Scientist: How does a nanobody grip a surface that mixes greasy helical side chains with acidic ones, next to a strand whose backbone offers hydrogen bonds? That is the problem posed by this site on a bacterial DUF5615 domain-containing protein.

The target sequence is: MKLLLDQGLPRSAATLLSEAGIDTVHVAEIGLSAADDRDILQRARDDERVVVTLDADFHALLALSAATSPSVIRIRIERLRAQALTNLLLTVLDEFSEDLEQGVVVTVEPSRVRMRRLPLVKEG

The starting nanobody, numbered sequentially along its chain, is: EVQLVESGGRLVRTGGSLRLSCAASGYTDGHYPDGWFRQAPGKEREVVAAIYTRLGTTWYADSVKGRFTISRDNAKNTVYLQMNSLKPEDTAVYYCARIVIARPSSGEYRLKTYWGQGTQVTVSS

Co-folded model of the target and the binder:
């Protein structure tokens, strides 16, 4: 399981996750700090990484292209510091790692998690 | 519902060892992340150690790395925290927690953290 952390997430969380045994890079570490979401998705697909983001736009891009990868984890919890984000992601990976390898979008809120399988259905 | 009961907290001397137990009951079948947290007087609750059984990894706060070990006995549905080389700064109420992700409907999961009542650990000089 490998992760790509989008801009807006703490850069130091990539280090903490890597120390916990989860191969994680931040977009800033690979020259994608100002990259378009499409480029981030393509790089994650090429590198076989799950994208972690605060942003809703990845869902829309995956739906428009009927993509089957990469999986995306969207965090809808505000002001997470690196340690809390790390523990949250380890919790999500512990439950959904098999699904994340098959192509899903996971949305994480303070008290619930939603999962939808790729490809996303445009019409409904 | 999940019920968690901690035990094993007591007074110990600096340099001593102590083993905490957390027995879980109720909705406990499967592999859930379990953790130990602690709260010293006047401080916020902090995560000390966590076990992610499906990933096969454990996590430790820097302040306890090398001294504390979290483990789980799935047959007994019990989580342990082995605490070695105890220091006065380890004095706190220790809580176990279990994060349960349950699926009440297709594609939607409820994330619920269950907490034990806490067990007091006091480390004297």
């Amino acid at each position: 399981m490998k992760l790509l952390l989008d801009q807006g997430l703490p850069r130091s969380a990539a280090t903490l996750l890597s120390e916990a045994g989860i191969d994680t890079v931040h977009v800033a570490e690979i020259g994608l700090s100002a990259a378009d979401d499409r480029d981030i998705l393509q790089r994650a697909r090429d590198d076989e990484r799950v994208v972690v983001t605060l942003d809703a736009d990845f869902h829309a891009l995956l739906a428009l292209s009927a993509a089957t990868s990469p999986s995306v984890i969207r965090i809808r919890i505000e002001r997470l510091r690196a340690q809390a984000l790390t523990n949250l992601l380890l919790t999500v990976l512990d439950e959904f790692s098999e699904d994340l390898e098959q192509g899903v979008v996971v949305t994480v809120e303070p008290s619930r998690v939603r999962m939808r399988r790729l490809p996303l259905v445009k019409e409904g | 519902e999940v019920q968690l009961v901690e035990s094993g907290g007591r007074l110990v001397r600096t340099g001593g060892s102590l083993r905490l137990s957390c027995a879980a009951s109720g909705y406990t079948d499967g592999h859930y992340p379990d953790g130990w947290f602690r709260q010293a007087p006047g401080k916020e609750r902090e995560v000390v150690a966590a076990i992610y059984t499906r990933l096969g990894t454990t996590w430790y706060a820097d302040s306890v790395k090398g001294r504390f070990t979290i483990s789980r006995d799935n047959a007994k549905n019990t989580v342990y925290l082995q605490m070695n080389s105890l220091k006065p700064e380890d004095t706190a109420v220790y809580y176990c927690a279990r994060i349960v992700i349950a699926r009440p409907s297709s594609g939607e999961y409820r994330l619920k953290t269950y907490w034990g009542q806490g067990t007091q650990v006091t480390v004297s000089s």

Colleague: Every structure and effect here comes from a computed prediction, not a measurement. The binder has three variable loops, CDR1 to CDR3. At the start, CDR2 lies against the target helix carrying Leu90 and Asp94, while CDR3 runs beside the target strand around Val113.

Scientist: What happens with histidine 31 to lysine in CDR1 and glutamate 108 to glutamine in CDR3?

Colleague: Predicted affinity is about the same, so the start remains the running best. Binder His31 has no steady contact, and lysine only grazes target Asp94. Neutral glutamine gives up Glu108's salt bridge to target Arg112, while binder Trp59 gains contact with target Asn87. The bridge may be dispensable, or its loss offset.

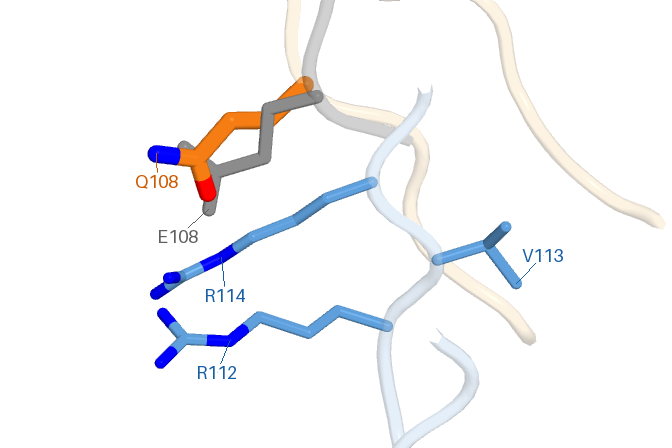
Glutamate 108 to glutamine, with the old side chain gray, the new one orange, and target Arg112, Val113 and Arg114 blue. Here and below, any dashes link polar atoms that lie close in one sampled model; the text counts only contacts that most of the models share.

Scientist: And threonine 53 to asparagine with leucine 55 to asparagine, both in CDR2?

Colleague: Predicted affinity decreases sharply. Both original residues hydrogen-bond to target Asp94 through their backbones, and Leu55 rests against target Leu90, Leu93 and Asp94. The mutant cannot be placed reliably. A polar amide plausibly suits those leucines poorly, though either swap could be responsible.

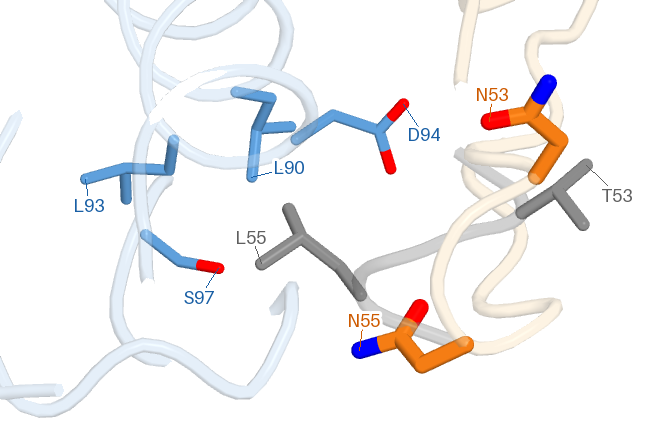
Leucine 55 to asparagine and threonine 53 to asparagine, overlaid on the earlier pose near target Leu90, Leu93 and Asp94.

Scientist: What about leucine 55 to phenylalanine, with arginine 103 to isoleucine and tyrosine 109 to tryptophan in CDR3?

Colleague: There is a large decrease in predicted affinity. In the running best, Tyr109 lies against target Phe96 and Val113 and pairs with Val113's backbone, while Arg103 just brushes target Met115. Larger rings at 55 and 109 may crowd the interface, but the mutant's arrangement is too uncertain to tell.

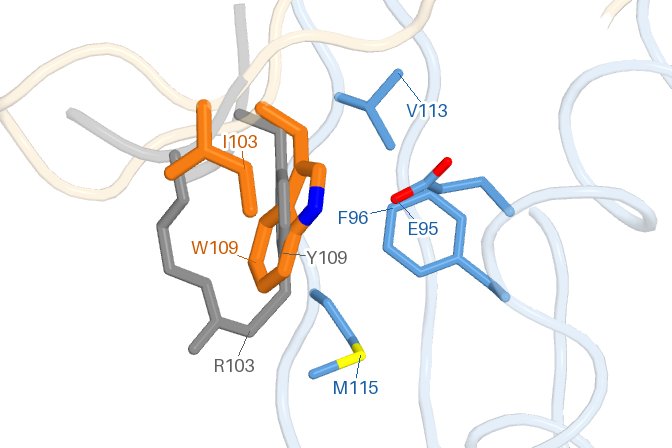
Tyrosine 109 to tryptophan and arginine 103 to isoleucine, with target Phe96, Val113 and Met115.

Scientist: How does leucine 111 to arginine, in CDR3, fare alone?

Colleague: Predicted affinity hardly moves, and the swap is not kept. Binder Leu111 touches target Ser111, Arg112 and Val113 and shares a backbone hydrogen bond with that serine. Arginine keeps the bond, leans on target Leu88 and hydrogen-bonds to the backbones of target Glu109 and Pro110. It seems an even trade.

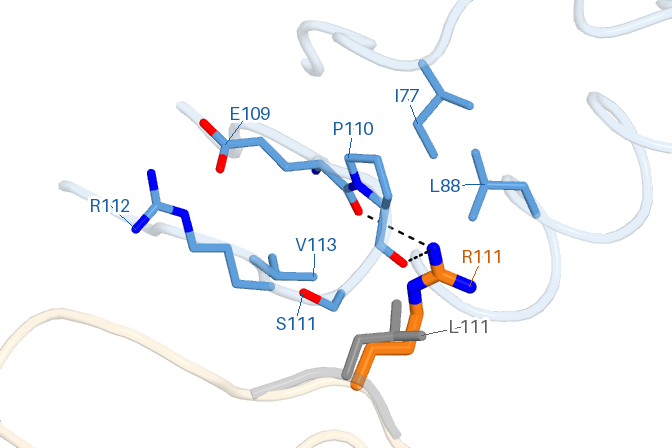
Leucine 111 to arginine, among target Leu88, Glu109, Pro110 and Ser111.

Scientist: Take arginine 54 to serine, in CDR2, with arginine 103 to leucine.

Colleague: That pair decreases predicted affinity. Serine retains Arg54's hydrogen bonds and packing with target Asp94, while Leu103 loses a faint touch on target Met115. Binder Pro33 also leaves target Asp94, and binder Glu108 meets target Arg114. These small shifts do not clearly explain the decrease.

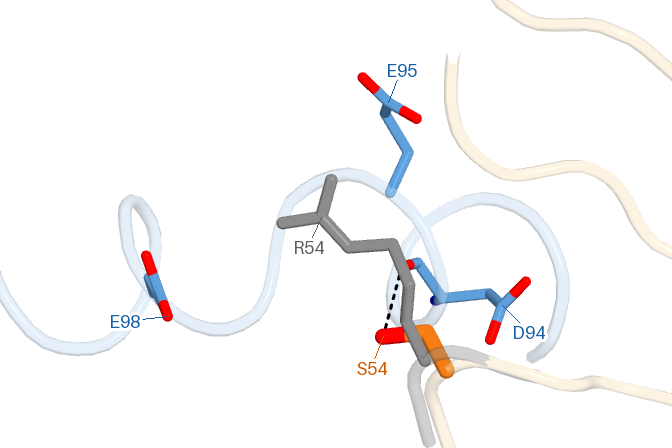
Arginine 54 to serine, beside target Asp94, Glu95 and Glu98.

Scientist: What of threonine 53 to alanine, with isoleucine 99 to proline and glycine 107 to leucine in CDR3?

Colleague: Predicted affinity holds roughly level, and the running best stands. Binder positions 53 and 107 lose their backbone hydrogen bonds to target Asp94 and Met115, respectively. Proline, like Ile99, contacts target Thr91. Binder Tyr52 gains a hydrogen bond to target Asn87 and binder Ile101 reaches Thr91, which may compensate.

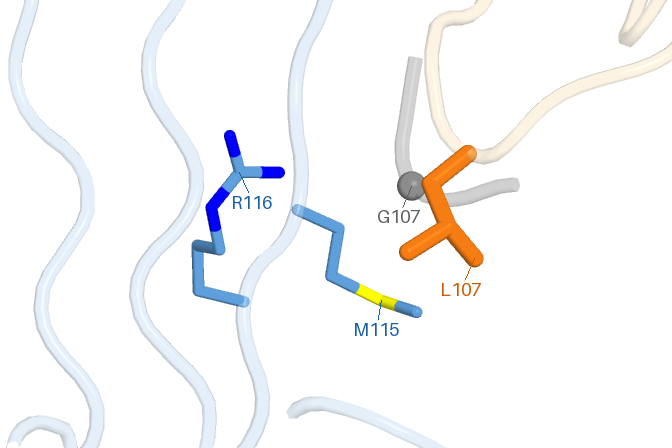
Glycine 107 to leucine, next to target Met115 and Arg116.

Scientist: Suppose the mutant has leucine 55 to alanine, tyrosine 109 to threonine and leucine 111 to aspartate.

Colleague: Predicted affinity decreases steeply, and no dependable complex emerges. Three side chains that lie against the target's helix and strand become smaller or charged. Lost nonpolar contact is a reasonable guess, but no single swap can be blamed.

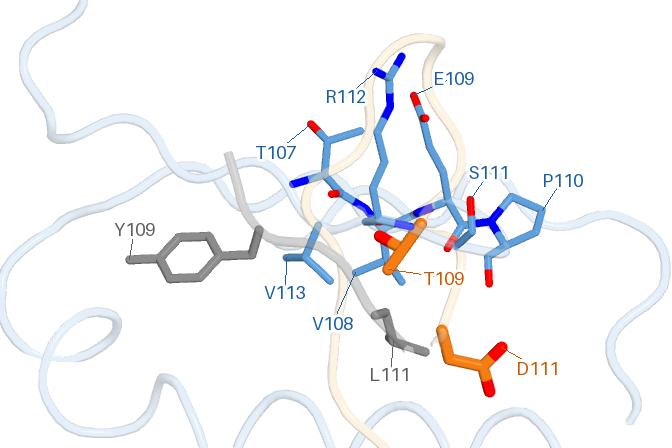
Tyrosine 109 to threonine and leucine 111 to aspartate, superimposed on the earlier pose by target Ser111, Arg112 and Val113.

Scientist: And threonine 28 to isoleucine and proline 33 to asparagine in CDR1, plus tyrosine 52 to phenylalanine in CDR2?

Colleague: Together they decrease predicted affinity. Binder position 28 has no steady contact either way. Asn33 keeps proline's contact with target Asp94 but not Thr91, and Phe52 covers target Leu90, Thr91 and Asp94 as tyrosine does. Elsewhere, binder Leu111 slips off target Val113 while other contacts form, so the cause is unclear.

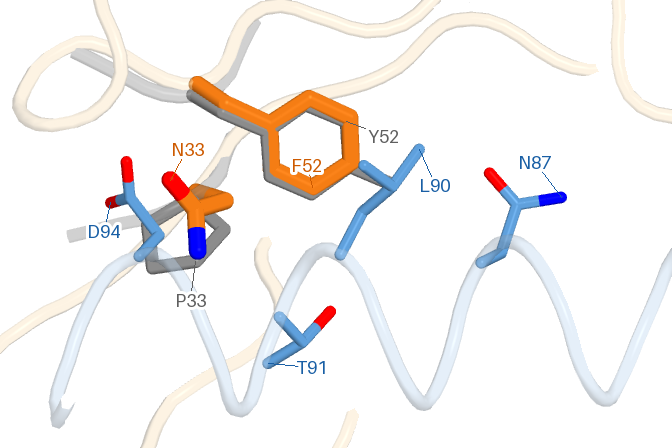
Tyrosine 52 to phenylalanine and proline 33 to asparagine, with target Asn87, Leu90, Thr91 and Asp94.

Scientist: What does leucine 55 to histidine do by itself?

Colleague: It greatly decreases predicted affinity, leaving the binder without a trustworthy placement. Here the effect belongs to one position. Leucine's branched hydrocarbon probably fits against target Leu90 and Leu93 in a way that a flat, polar ring cannot.

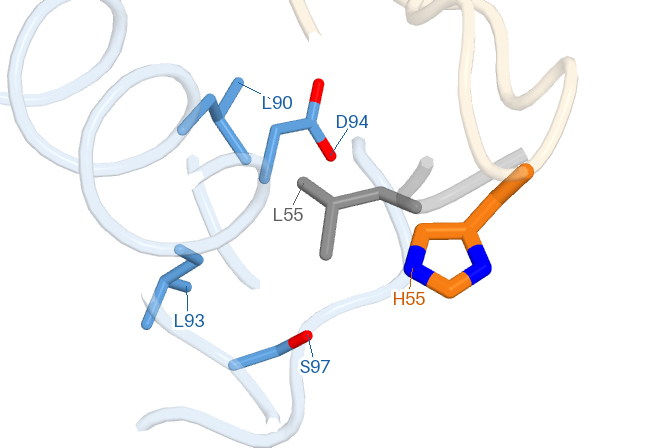
Leucine 55 to histidine, near target Leu90, Leu93, Asp94 and Ser97.

Scientist: And leucine 111 to methionine by itself?

Colleague: Predicted affinity increases, and this mutant becomes the running best. Methionine preserves the backbone bond to target Ser111, though leucine's packing is no longer evident, and binder Arg54 gains a hydrogen bond to the backbone of target Glu95. A flexible, uncharged chain may settle more easily here, but the contacts offer little explanation.

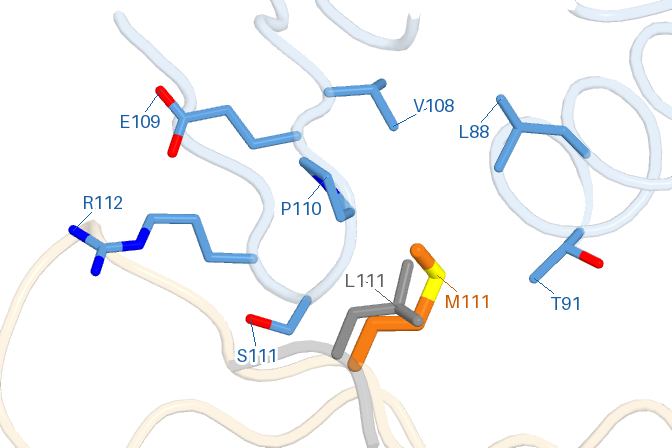
Leucine 111 to methionine, among target Leu88, Thr91, Val108 and Ser111.

Scientist: With Met111 in place, what about arginine 54 to tyrosine and, in CDR3, isoleucine 101 to leucine?

Colleague: The result is a decrease in predicted affinity. Tyrosine keeps the backbone bond to target Asp94 and spreads onto target Ser97 and Glu98, but lacks arginine's bond to Glu95. Leu101 touches target Glu95 and Phe96 as isoleucine does. Binder Pro33 and Ile99 lose contact with target Asp94 and Thr91, respectively, so the losses may outweigh the added packing.

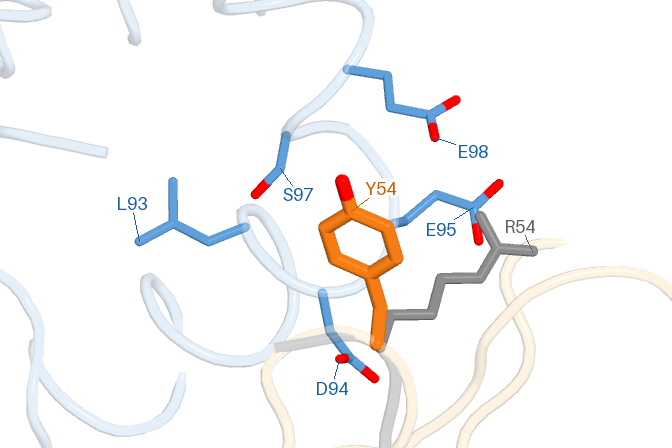
Arginine 54 to tyrosine, with target Asp94, Glu95, Ser97 and Glu98.

Scientist: How about proline 33 to asparagine, arginine 54 to glycine and, also in CDR2, threonine 57 to leucine?

Colleague: This mutant increases predicted affinity, and all three swaps join the running best. Asn33 only skims target Thr91 and Asp94, and Gly54 retains just the backbone bond to Asp94. Position 57 exchanges a hydrogen bond to target Ala20's backbone for nonpolar contact with target Ile22. Binder His31 now engages target Asp94 and Glu95, although binder Lys65 loses a salt bridge to target Glu19. The new packing or resettled loops could be responsible, and no swap is isolated.

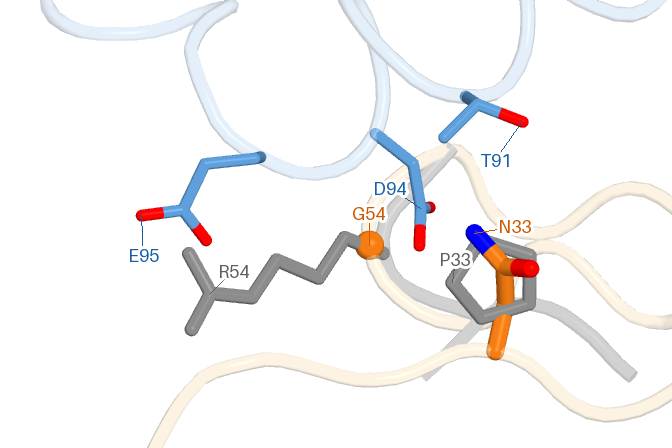
Arginine 54 to glycine and proline 33 to asparagine, beside target Thr91, Asp94 and Glu95.

Scientist: What follows from histidine 31 to lysine with tyrosine 109 to valine?

Colleague: Predicted affinity decreases. By now His31 hydrogen-bonds to target Asp94 and Glu95, whereas lysine, despite its complementary charge, scarcely reaches Glu95. Valine keeps tyrosine's contacts with target Phe96 and Val113. Binder Ile101 leaves Phe96 as binder Arg103 moves onto it and forms a salt bridge with Glu95. Either histidine's lost bonds or the smaller side chain at 109 could matter.

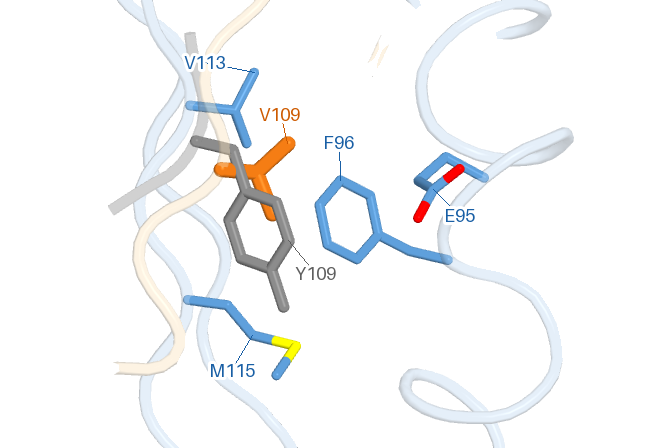
Tyrosine 109 to valine, with target Glu95, Phe96, Val113 and Met115.

Scientist: And leucine 55 to tryptophan with tyrosine 109 to methionine?

Colleague: Predicted affinity decreases by a wide margin. With no reliable arrangement for the mutant, its contacts are unknown. Tryptophan may be too bulky for leucine's place beside target Leu90 and Leu93, and methionine removes the ring that meets target Phe96.

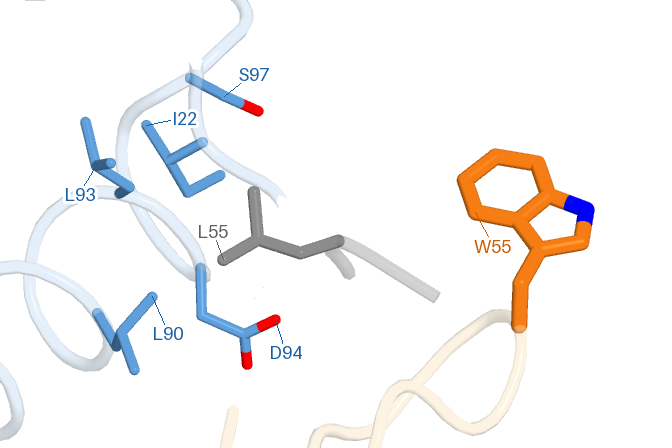
Leucine 55 to tryptophan, laid over the earlier pose near target Ile22, Leu90, Leu93 and Asp94.

Scientist: What about arginine 103 to leucine and proline 104 to isoleucine, neighbors in CDR3?

Colleague: Predicted affinity increases greatly, making this the running best. The contacts do not account for it: neither old residue touches the target steadily, nor does Leu103, and Ile104 merely grazes target Arg112. Replacing proline may let the loop adopt a more suitable shape. That is only an inference, and Leu103 also appears alongside Ser54 in a mutant with decreased predicted affinity.

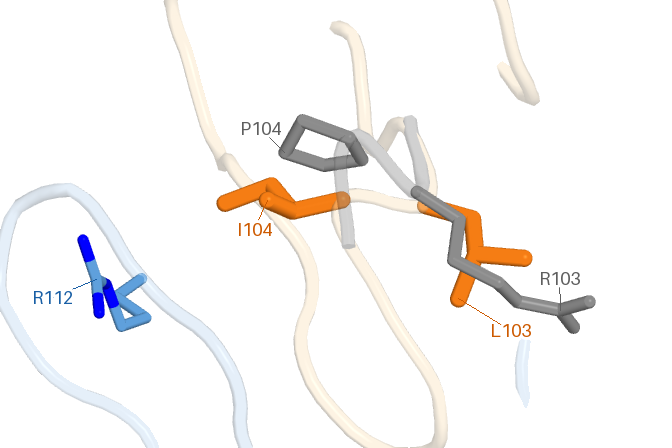
Arginine 103 to leucine and proline 104 to isoleucine, with target Arg112.

Scientist: Consider tyrosine 52 to phenylalanine, threonine 53 to isoleucine and leucine 55 to histidine.

Colleague: A large decrease in predicted affinity follows. Phe52 keeps its packing but lacks the hydroxyl to bond with target Asn87, and position 53 stays marginal. His55 hydrogen-bonds to target Asp94 and Ser97 yet loses target Leu90 and Leu93. Given histidine's effect alone, polar bonds seem a poor substitute for that nonpolar fit.

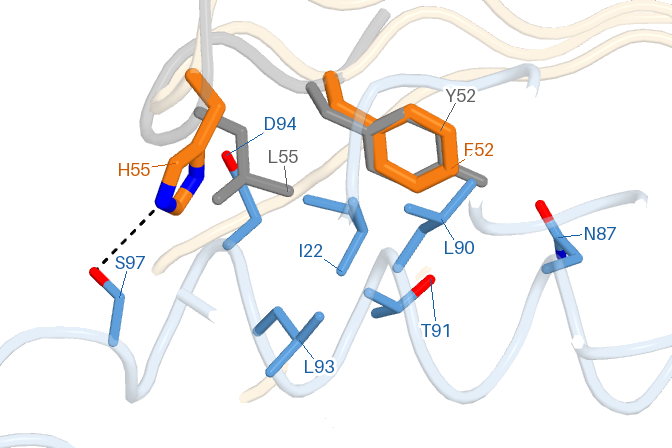
Leucine 55 to histidine and tyrosine 52 to phenylalanine, among target Asn87, Leu90, Leu93, Asp94 and Ser97.

Scientist: And leucine 55 to arginine with tyrosine 109 to phenylalanine?

Colleague: These swaps decrease predicted affinity. Phe109 preserves tyrosine's packing and backbone pairing, while Arg55 keeps only the backbone bond to target Asp94. Binder Trp59 also shifts from target Asn87 to Thr86. Losing leucine's packing is the likelier cause, though the swaps are not separated.

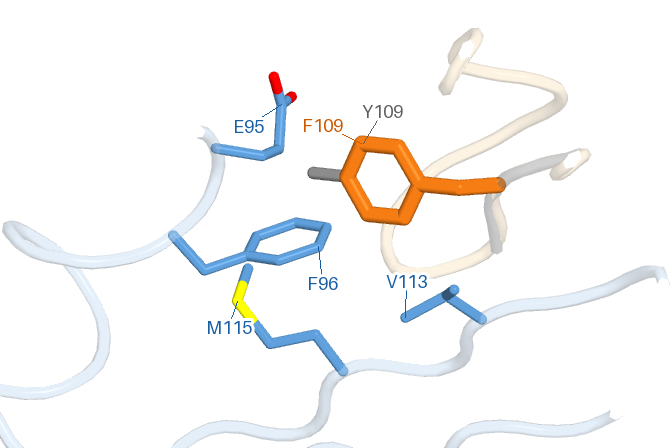
Tyrosine 109 to phenylalanine, beside target Glu95, Phe96, Val113 and Met115.

Scientist: Which design comes out best overall?

Colleague: The one carrying Asn33, Gly54, Leu57, Leu103, Ile104 and Met111. Its predicted affinity is far above the start's, and its interface is modelled with confidence.

Its sequence is: EVQLVESGGRLVRTGGSLRLSCAASGYTDGHYNDGWFRQAPGKEREVVAAIYTGLGLTWYADSVKGRFTISRDNAKNTVYLQMNSLKPEDTAVYYCARIVIALISSGEYRMKTYWGQGTQVTVSS

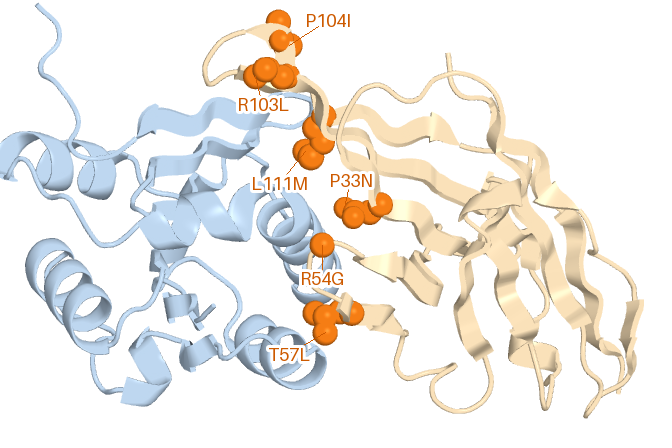
The whole final complex, with the target pale blue, the binder pale orange and side chains that differ from the start as orange spheres.

Scientist: So what does this target want from a binder?

Colleague: Along the helix, the predictions favor leucine at binder position 55, against target Leu90 and Leu93. Around it, binder Tyr52 and Trp59 lay aromatic rings on the helix, and Leu57 meets target Ile22. Target Asp94 takes hydrogen bonds from binder His31 and the backbones of 54 and 55, so a positive side chain at 54 appears unnecessary.

Along the strand, the favored design pairs the backbones of binder Gly107, Tyr109 and Met111 with target Met115, Val113 and Ser111, while binder Ile101 and Tyr109 cover target Phe96 with nonpolar surface. Methionine is preferred to leucine or arginine at binder position 111. Leu103 and Ile104 are favored as a pair, despite hardly touching the target.

Above all, the predictions argue against replacing Leu55. Every mutant that makes it smaller, aromatic, polar or charged has lower predicted affinity, although only histidine is tried alone. They also favor keeping Tyr109, with less certainty, because its replacements always come with other swaps.